A helical minibinder for the chi subunit of DNA polymerase III

A tryptophan sits on a helix of our target, with a phenylalanine in the loop just beyond it and acidic residues nearby. The target is the chi subunit of DNA polymerase III from Pseudomonadota, and the binder has 83 residues. Every structure and outcome here is a computed prediction, and none comes from an assay.

The target sequence: MTRIDFHLNVSDHLLYTCRLIRKAYGSGLKIVCYSTRPEVLENLDKLLWTFSEEDFLPHVLSGHPGVADTPIVLTDKADDISHYDLLINLDEQWPPFFARFERLVEIVGTDESNKALARQRYKFYKERGYPLNTFDRATA

The starting binder: SDREALRKFARAVRKFYIALERGELTPEVVQENAEEIISYVPEITDKKLRRLYFTQLIYLLEKQGKHELAREVKEFAEELERQ

The predicted pose of the binder on its target:
């Protein structure tokens, strides 16, 4: 059953996501990042190229021929997913395929509209009996 | 070591990506940067890791519209695998 962690009060979603990807990748995990907003995926793609001078984080957008062999995948759909260690949700809606994954991380910002949508996702998971944990990142 | 080669790769790719995004490179300089990055990959002894890193360079070049160079990198990677 998917373990779901909410990371709350994150001030910079994409930078935080890069740090989380680096940590998870360094531990041997494979990562999928989900959003339905193409600018979110494109901005994350760009940031992963430049985030660290020392660590190279192999990644692709879904639809690229290299997806199956790449440990970090950025996607808006289920079609290209070949690994199920860690899902990071960057979207306002839950990923429809989340239950295939061992772990799901929800990243919640500081503004009230983002928090309100995150509470709806939290309620959705809770009502379905998924194990939930919360982590406050306000002092990052 | 593979770790040292990976670090050299990472630095070179980051620099290259930034310059490509800015549109600051002549075709000759694009070729020179790609050749530098490729020169670090044979130092990687793990074949799966080597293949992954070539795939990443190919992906970068394709995203930047450098399709002929991406094909050249792919051909080089395939030749290296036969060794």

The tryptophan is chi's W49 and the phenylalanine is its F56. The binder faces them with its first and third helices. Changes always refer to the binder, and each variant is built on and compared with the current lead, initially the starting design.

We begin with I18->T, in helix 1, where the isoleucine rests against chi's T50. The model finds this variant less likely to bind. Threonine only grazes T50, so the smaller, more polar side chain probably gives up useful nonpolar contact.

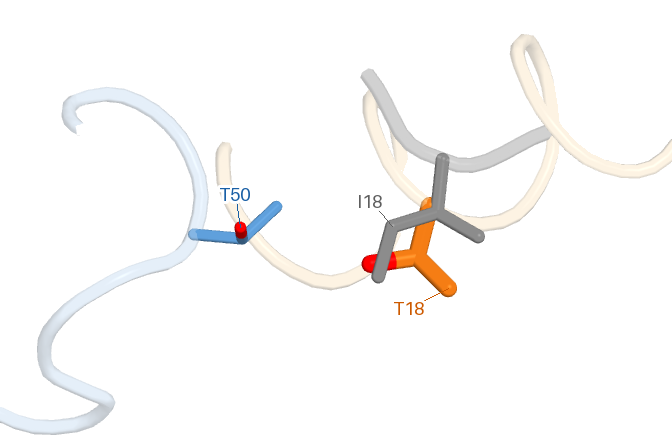
I18->T beside chi's T50, with the old side chain in gray, the new one in orange and target residues in blue. These views use one predicted model apiece and draw its polar contacts as dashes; the discussion ignores those that don't recur across predictions.

Next is Q56->K/E62->L, in helix 3. The glutamine lies against chi's W49, F56, P58 and H59 and hydrogen-bonds to the H59 backbone, while the glutamate just brushes chi's H64. Predicted binding becomes far less likely. The model cannot place this binder with confidence. Putting a charge among those rings could be costly, but the leucine may share the blame.

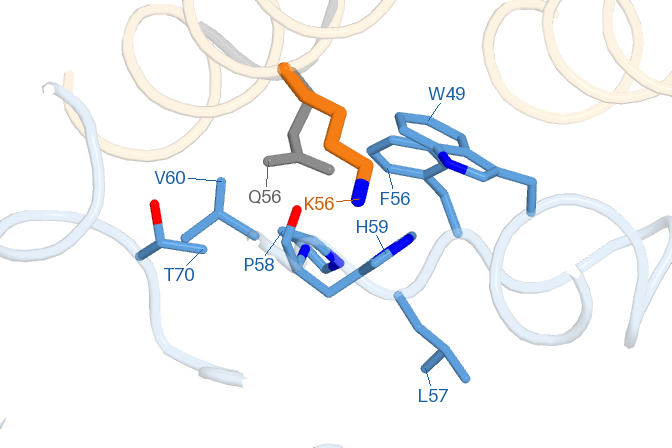
Q56->K among chi's W49, F56, P58 and H59, with the variant laid onto the current lead's pose.

In the same helix, take T55->S/Y59->E. The threonine skims chi's G66. The tyrosine touches chi's W49, V60 and H64, and hydrogen-bonds to D45 and the L61 backbone. This pair is much less likely to bind, by the model. Serine makes no lasting contact, glutamate offers only a hydrogen bond to H64, and the binder's K63 loses its salt bridge to chi's E42. Losing the ring is the likelier cause.

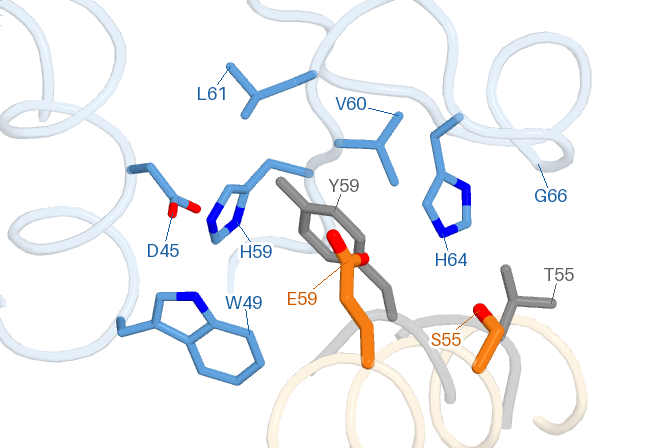
T55->S/Y59->E near chi's D45, W49, V60, L61, H64 and G66.

Y53->W/E62->F replaces a helix 3 tyrosine that leans on chi's F56, along with the glutamate near chi's H64. The computed chance of binding falls. Tryptophan hardly reaches F56 and phenylalanine finds no steady partner, although the binder's L6 now meets F56. Larger rings seem to buy little here.

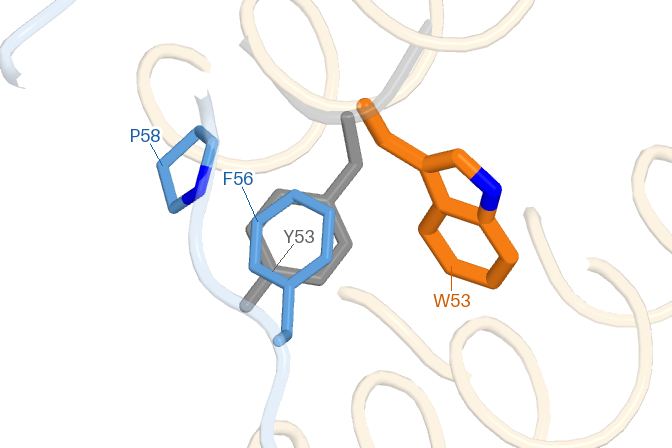
Y53->W beside chi's F56 and P58.

Back in helix 1, Y17->K exchanges a tyrosine that spans chi's K46, W49 and T50. The model rates binding as far less likely. Lysine still touches W49 and T50 but leaves K46, and the binder's I18 and Q56 lose T50 and W49, respectively. A flexible chain probably covers this helix less well than a ring, and its charge may repel K46.

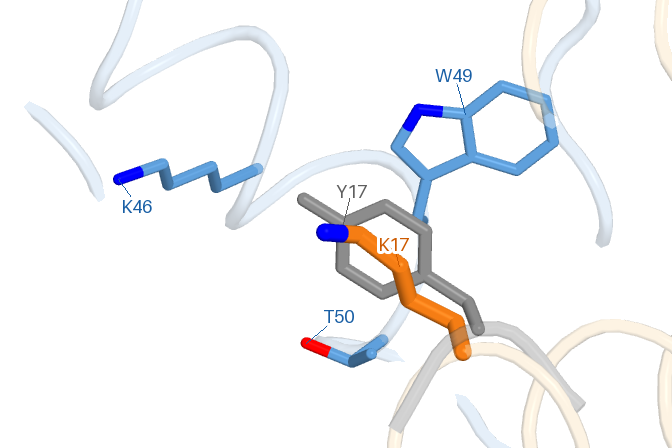
Y17->K against chi's K46, W49 and T50.

R7->K/K63->Y alters two charged residues: the helix 1 arginine forms a salt bridge with chi's E54, and the helix 3 lysine with chi's E42 and D45. This variant is predicted to be less likely to bind. The new lysine keeps the E54 bridge, but the tyrosine has no stable contact. The binder's Y59 also loses its hydrogen bond to chi's L61, so the bulky ring may be disturbing its neighbours.

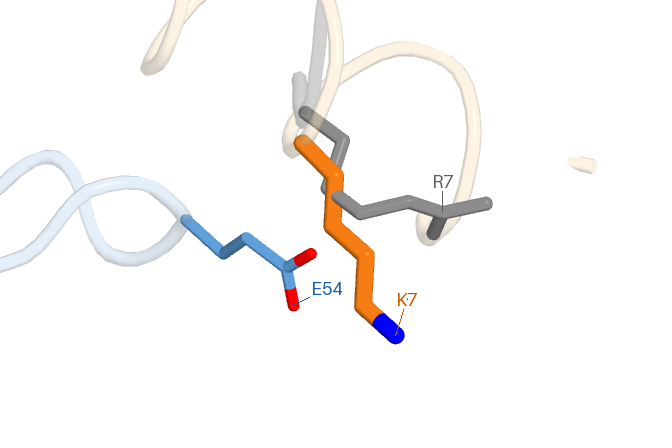
R7->K next to chi's E54.

Now consider R11->E/L52->N. The arginine, in helix 1, pairs with chi's E54, and the leucine, in helix 3, sits on chi's P58 and P71. By the model, the likelihood of binding drops sharply. Glutamate makes no steady contact, and asparagine keeps only P58. Either an acid facing an acidic loop or a polar group on nonpolar prolines could explain it.

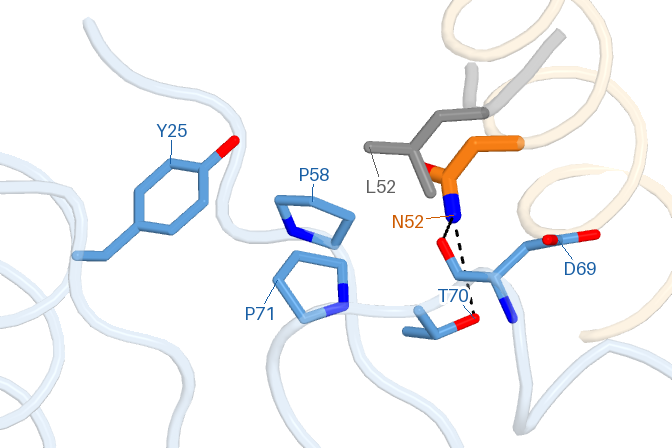
L52->N near chi's P58, D69, T70 and P71.

Y59->E on its own replaces the tyrosine that reaches from chi's D45 and W49 across to L61 and H64. The variant is far less likely to bind in the model. No reliable pose emerges, so this change is damaging even without T55->S. Glutamate presumably cannot supply the ring's packing, and it brings a negative charge toward D45.

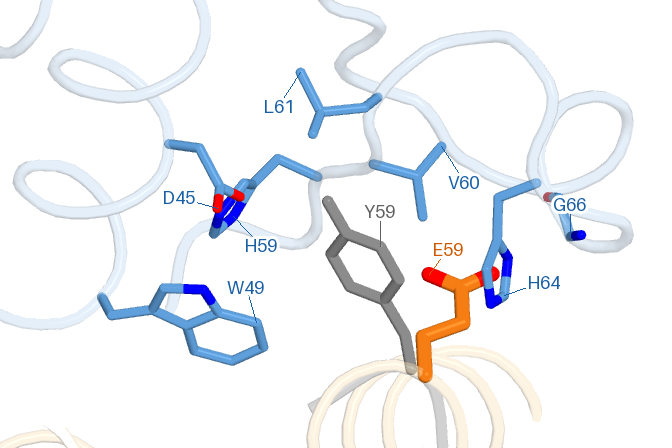
Y59->E near chi's D45, W49, L61 and H64, with the variant laid onto the current lead's pose.

Q56->Y is another single change, at the glutamine bonded to chi's H59 backbone. Binding comes out much less likely in the prediction. Again the pose is uncertain. A tyrosine may be too large for the space between chi's W49, F56 and P58, and poorly shaped to make that bond.

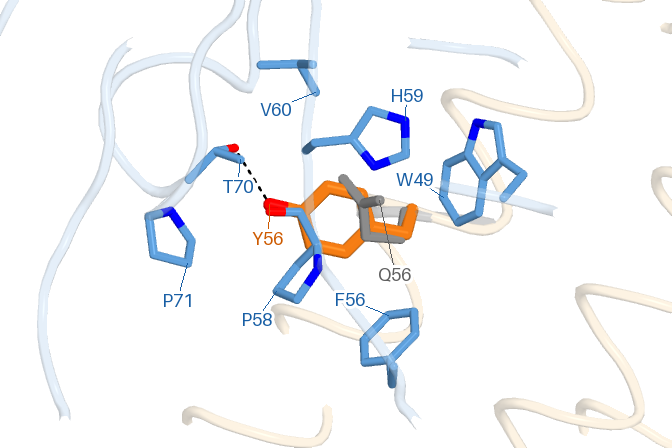
Q56->Y among chi's W49, F56, P58 and H59.

In T45->E/K63->S, the threonine is a loop residue with no regular target contact, and the lysine is the one paired with chi's E42 and D45. The model judges this variant more likely to bind, and it becomes the current lead, carrying both changes forward. Neither new residue holds on to chi, so the contacts do not explain the gain. We do learn that those salt bridges are dispensable in this combination.

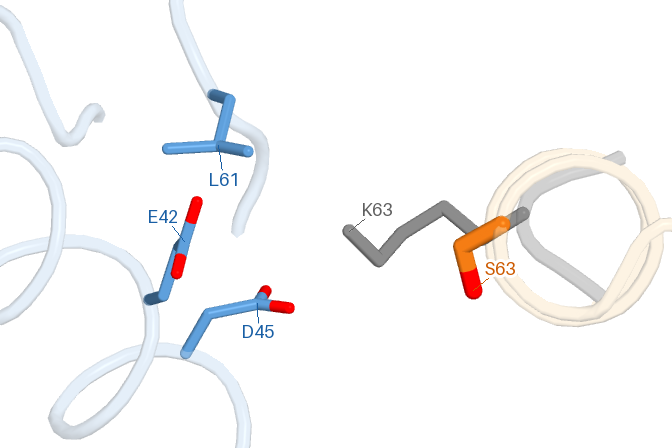
K63->S near chi's E42, D45 and L61.

On that lead we make R7->P/L60->K. The arginine now only brushes chi's E54, while the helix 3 leucine lies on chi's W49. The modelled odds of binding fall a long way. Proline still grazes E54, and lysine leaves W49 for a faint contact with D45. The binder's F9 and V13 lose chi's F56, and its Y59 loses the bond to D45. Proline may distort helix 1, and lysine is probably a poor cover for tryptophan.

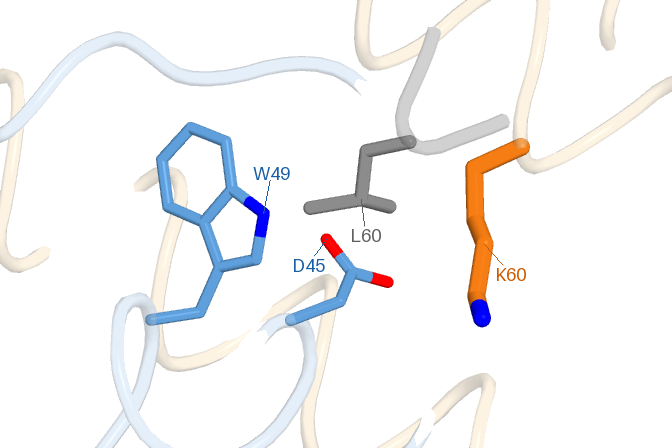
L60->K beside chi's D45 and W49.

R7->A/Q56->I changes the same lightly engaged arginine and the glutamine that meets chi's F56, P58 and H59. This one is far less likely to bind, according to the model. Alanine stays marginal. Isoleucine touches all of the glutamine's partners and W49 too, but cannot hydrogen-bond to the H59 backbone. Every replacement tried for Q56 lacks its amide, which suggests that packing alone is not enough.

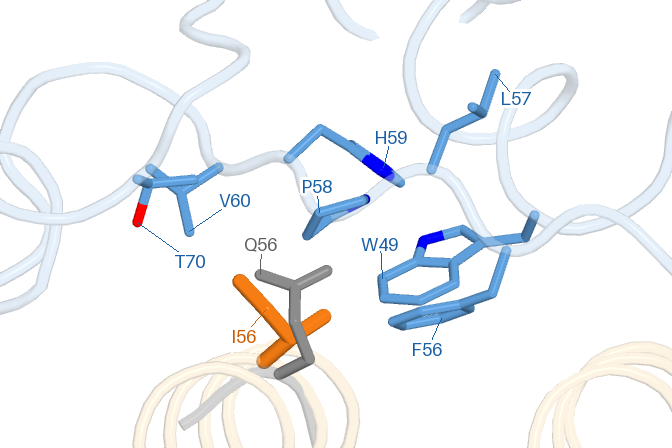
Q56->I among chi's W49, F56, P58 and H59.

Within helix 1, A10->F/Y17->I replaces an alanine against chi's F56 and the tyrosine across chi's K46, W49 and T50. The prediction makes binding much less likely. Phenylalanine spreads along chi's loop from S52 to F56, and isoleucine misses K46. Meanwhile the binder's V13 loses F56, and its R14 and I18 lose T50. The large ring may prop the helix away, though the isoleucine could also be responsible.

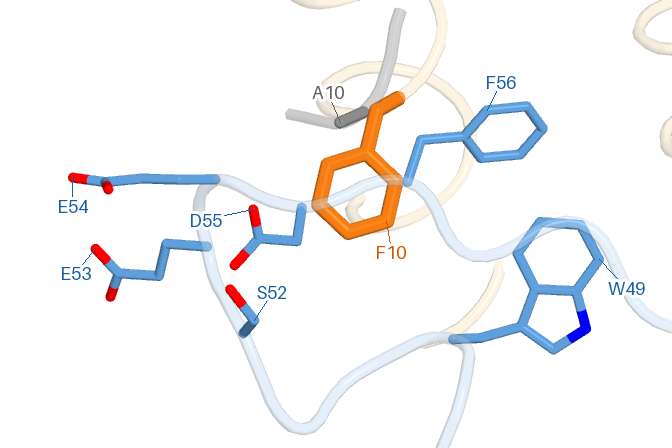
A10->F along chi's loop from S52 to F56.

E62->D shortens a helix 3 glutamate that has no consistent contact in the current lead. The model makes it more likely to bind, and we carry the change forward. Aspartate touches chi's H64 and hydrogen-bonds to it, while the binder's T55 and Y59 gain contact with chi's G66 and L61. The shorter side chain probably holds its carboxylate at a better distance from the histidine.

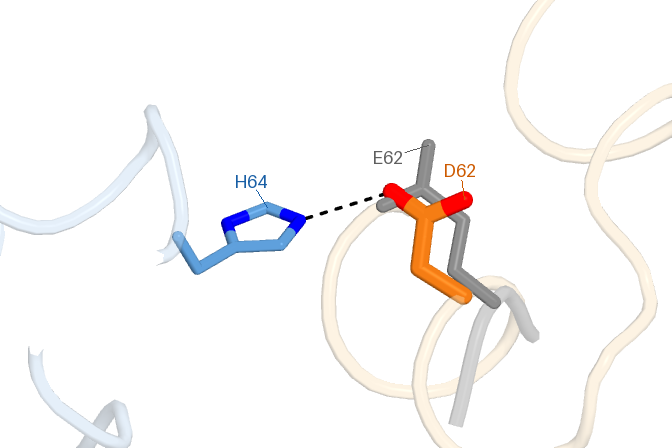
E62->D next to chi's H64.

Y17->F/Q64->Y removes the hydroxyl from the ring over chi's K46, W49 and T50, and replaces a helix 3 glutamine that stays clear of the target. The predicted likelihood of binding rises, and both changes join the current lead. Phenylalanine keeps the same partners, and the new tyrosine makes no steady contact. The binder's A10, E21 and R51 now reach chi's D55, K46 and D69, respectively, though its R14 loses a bond to chi's T50 backbone. The hydroxyl looks unnecessary, but we cannot assign the gain to either change.

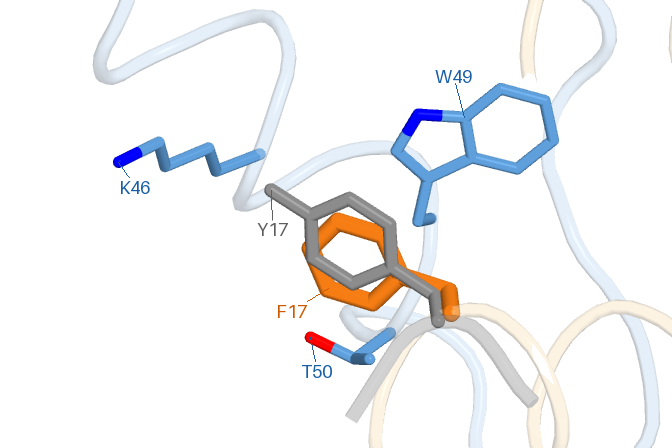
Y17->F against chi's K46, W49 and T50.

One helical turn along, E21->Y replaces a glutamate that forms a salt bridge with chi's K46. By the model, this variant is far less likely to bind. Tyrosine touches K46 and T50, but the bridge is gone and the binder's F17 loses those same partners. The new ring seems to compete with its neighbour.

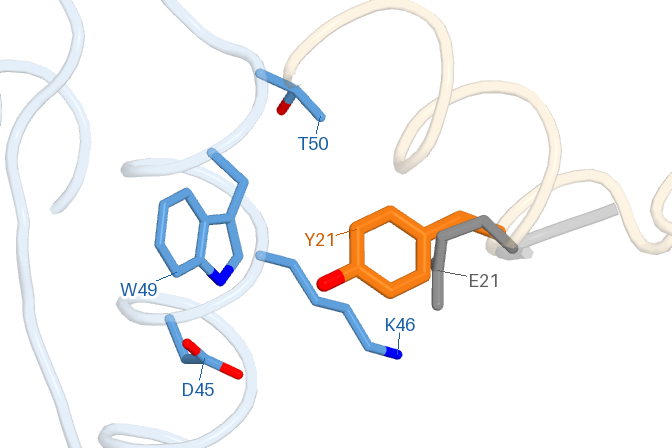
E21->Y near chi's K46, W49 and T50.

R14->H changes a helix 1 arginine that runs along chi's T50 and E53 and hydrogen-bonds to the S52 backbone. The computed prospect of binding declines steeply. Histidine retains T50 and E53 without the bond, and the binder's F17 and E21 lose their packing against chi's K46, while its I18 leaves T50. Arginine's reach and positive charge probably help seat the helix beside this acidic loop.

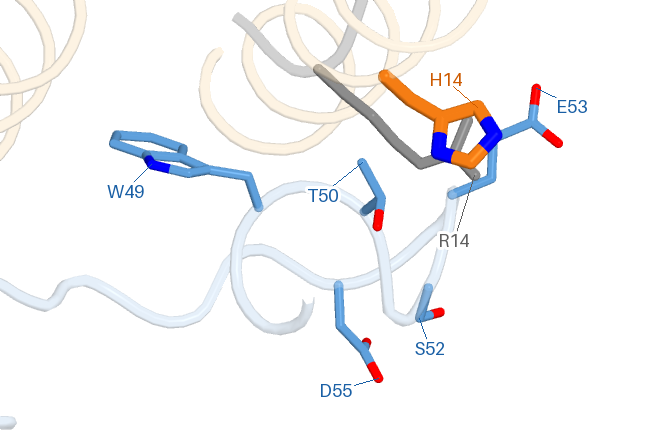
R14->H near chi's T50, S52 and E53.

With F17->I/I18->V, we shrink the ring over chi's K46, W49 and T50 and the isoleucine on T50. The model considers binding less likely. The new isoleucine misses K46, valine has no lasting contact, and the binder's E21 loses its salt bridge. Smaller side chains appear to leave this target helix poorly covered.

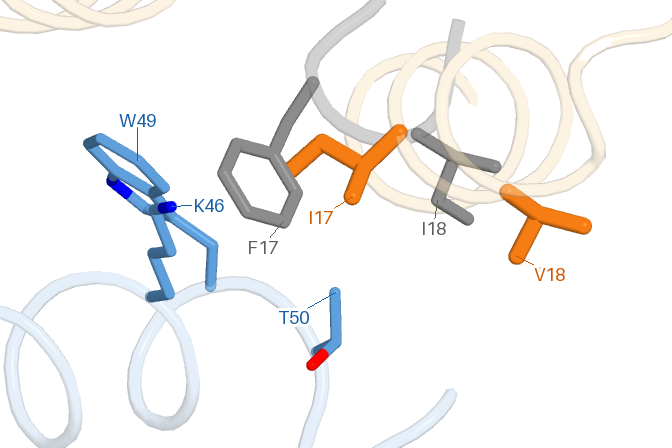
F17->I/I18->V facing chi's K46, W49 and T50.

E21->D/L52->A shortens the glutamate paired with chi's K46 and the leucine on chi's P58, T70 and P71. This variant is less likely to bind, by the model. Aspartate preserves the salt bridge but not the packing. Alanine merely skims chi's D69, and the binder's T55 loses a hydrogen bond to that residue. Uncovering the prolines is a plausible cost, though the two changes are not separated.

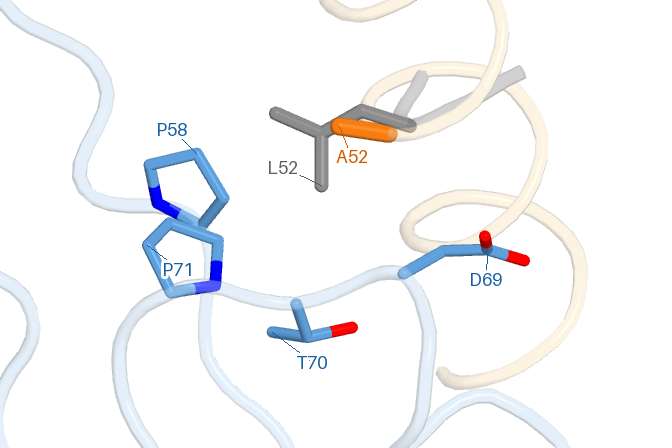
L52->A near chi's P58, D69, T70 and P71.

The best design overall therefore carries Y17->F/T45->E/E62->D/K63->S/Q64->Y. The model finds it far more likely to bind than the starting design and is confident of its interface.

Its sequence: SDREALRKFARAVRKFFIALERGELTPEVVQENAEEIISYVPEIEDKKLRRLYFTQLIYLLDSYGKHELAREVKEFAEELERQ

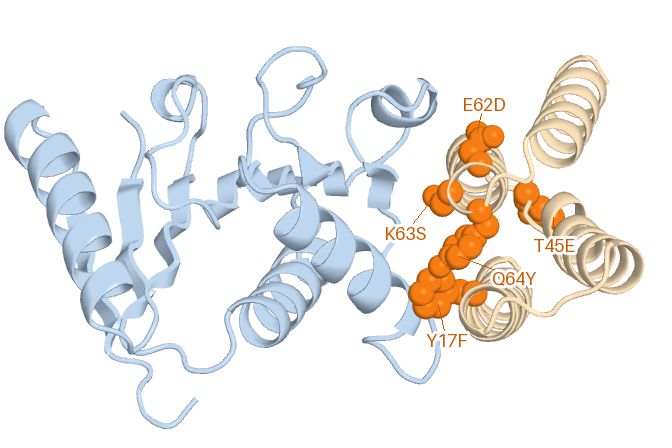
The final complex, with chi in pale blue, the binder in pale orange and the side chains that differ from the start as orange spheres.

So what does chi want from a binder? The predictions favor nonpolar cover for its W49 and F56, supplied by the binder's F9, A10, V13, Y53 and L60. In helix 1, they favor an aromatic ring at 17 and isoleucine at 18 over chi's T50, flanked by arginine at 14 for the loop backbone and an acid at 21 for chi's K46. In helix 3, they favor glutamine at 56 and tyrosine at 59, which combine packing with hydrogen bonds to chi's backbone, and a short acid at 62 for chi's H64. Leucine at 52, on chi's prolines, also looks worth keeping, although it was only changed in pairs.

The predictions argue against lysine at 17, glutamate at 59 and tyrosine at 21 or 56. On the weaker evidence of paired changes, they also discourage bulk at 10, an acid at 11 and lysine at 60. Extra contacts are no guarantee: in the model, the designs that fare best keep the nonpolar face fitted and the hydrogen bonds of the binder's Q56 and Y59 intact.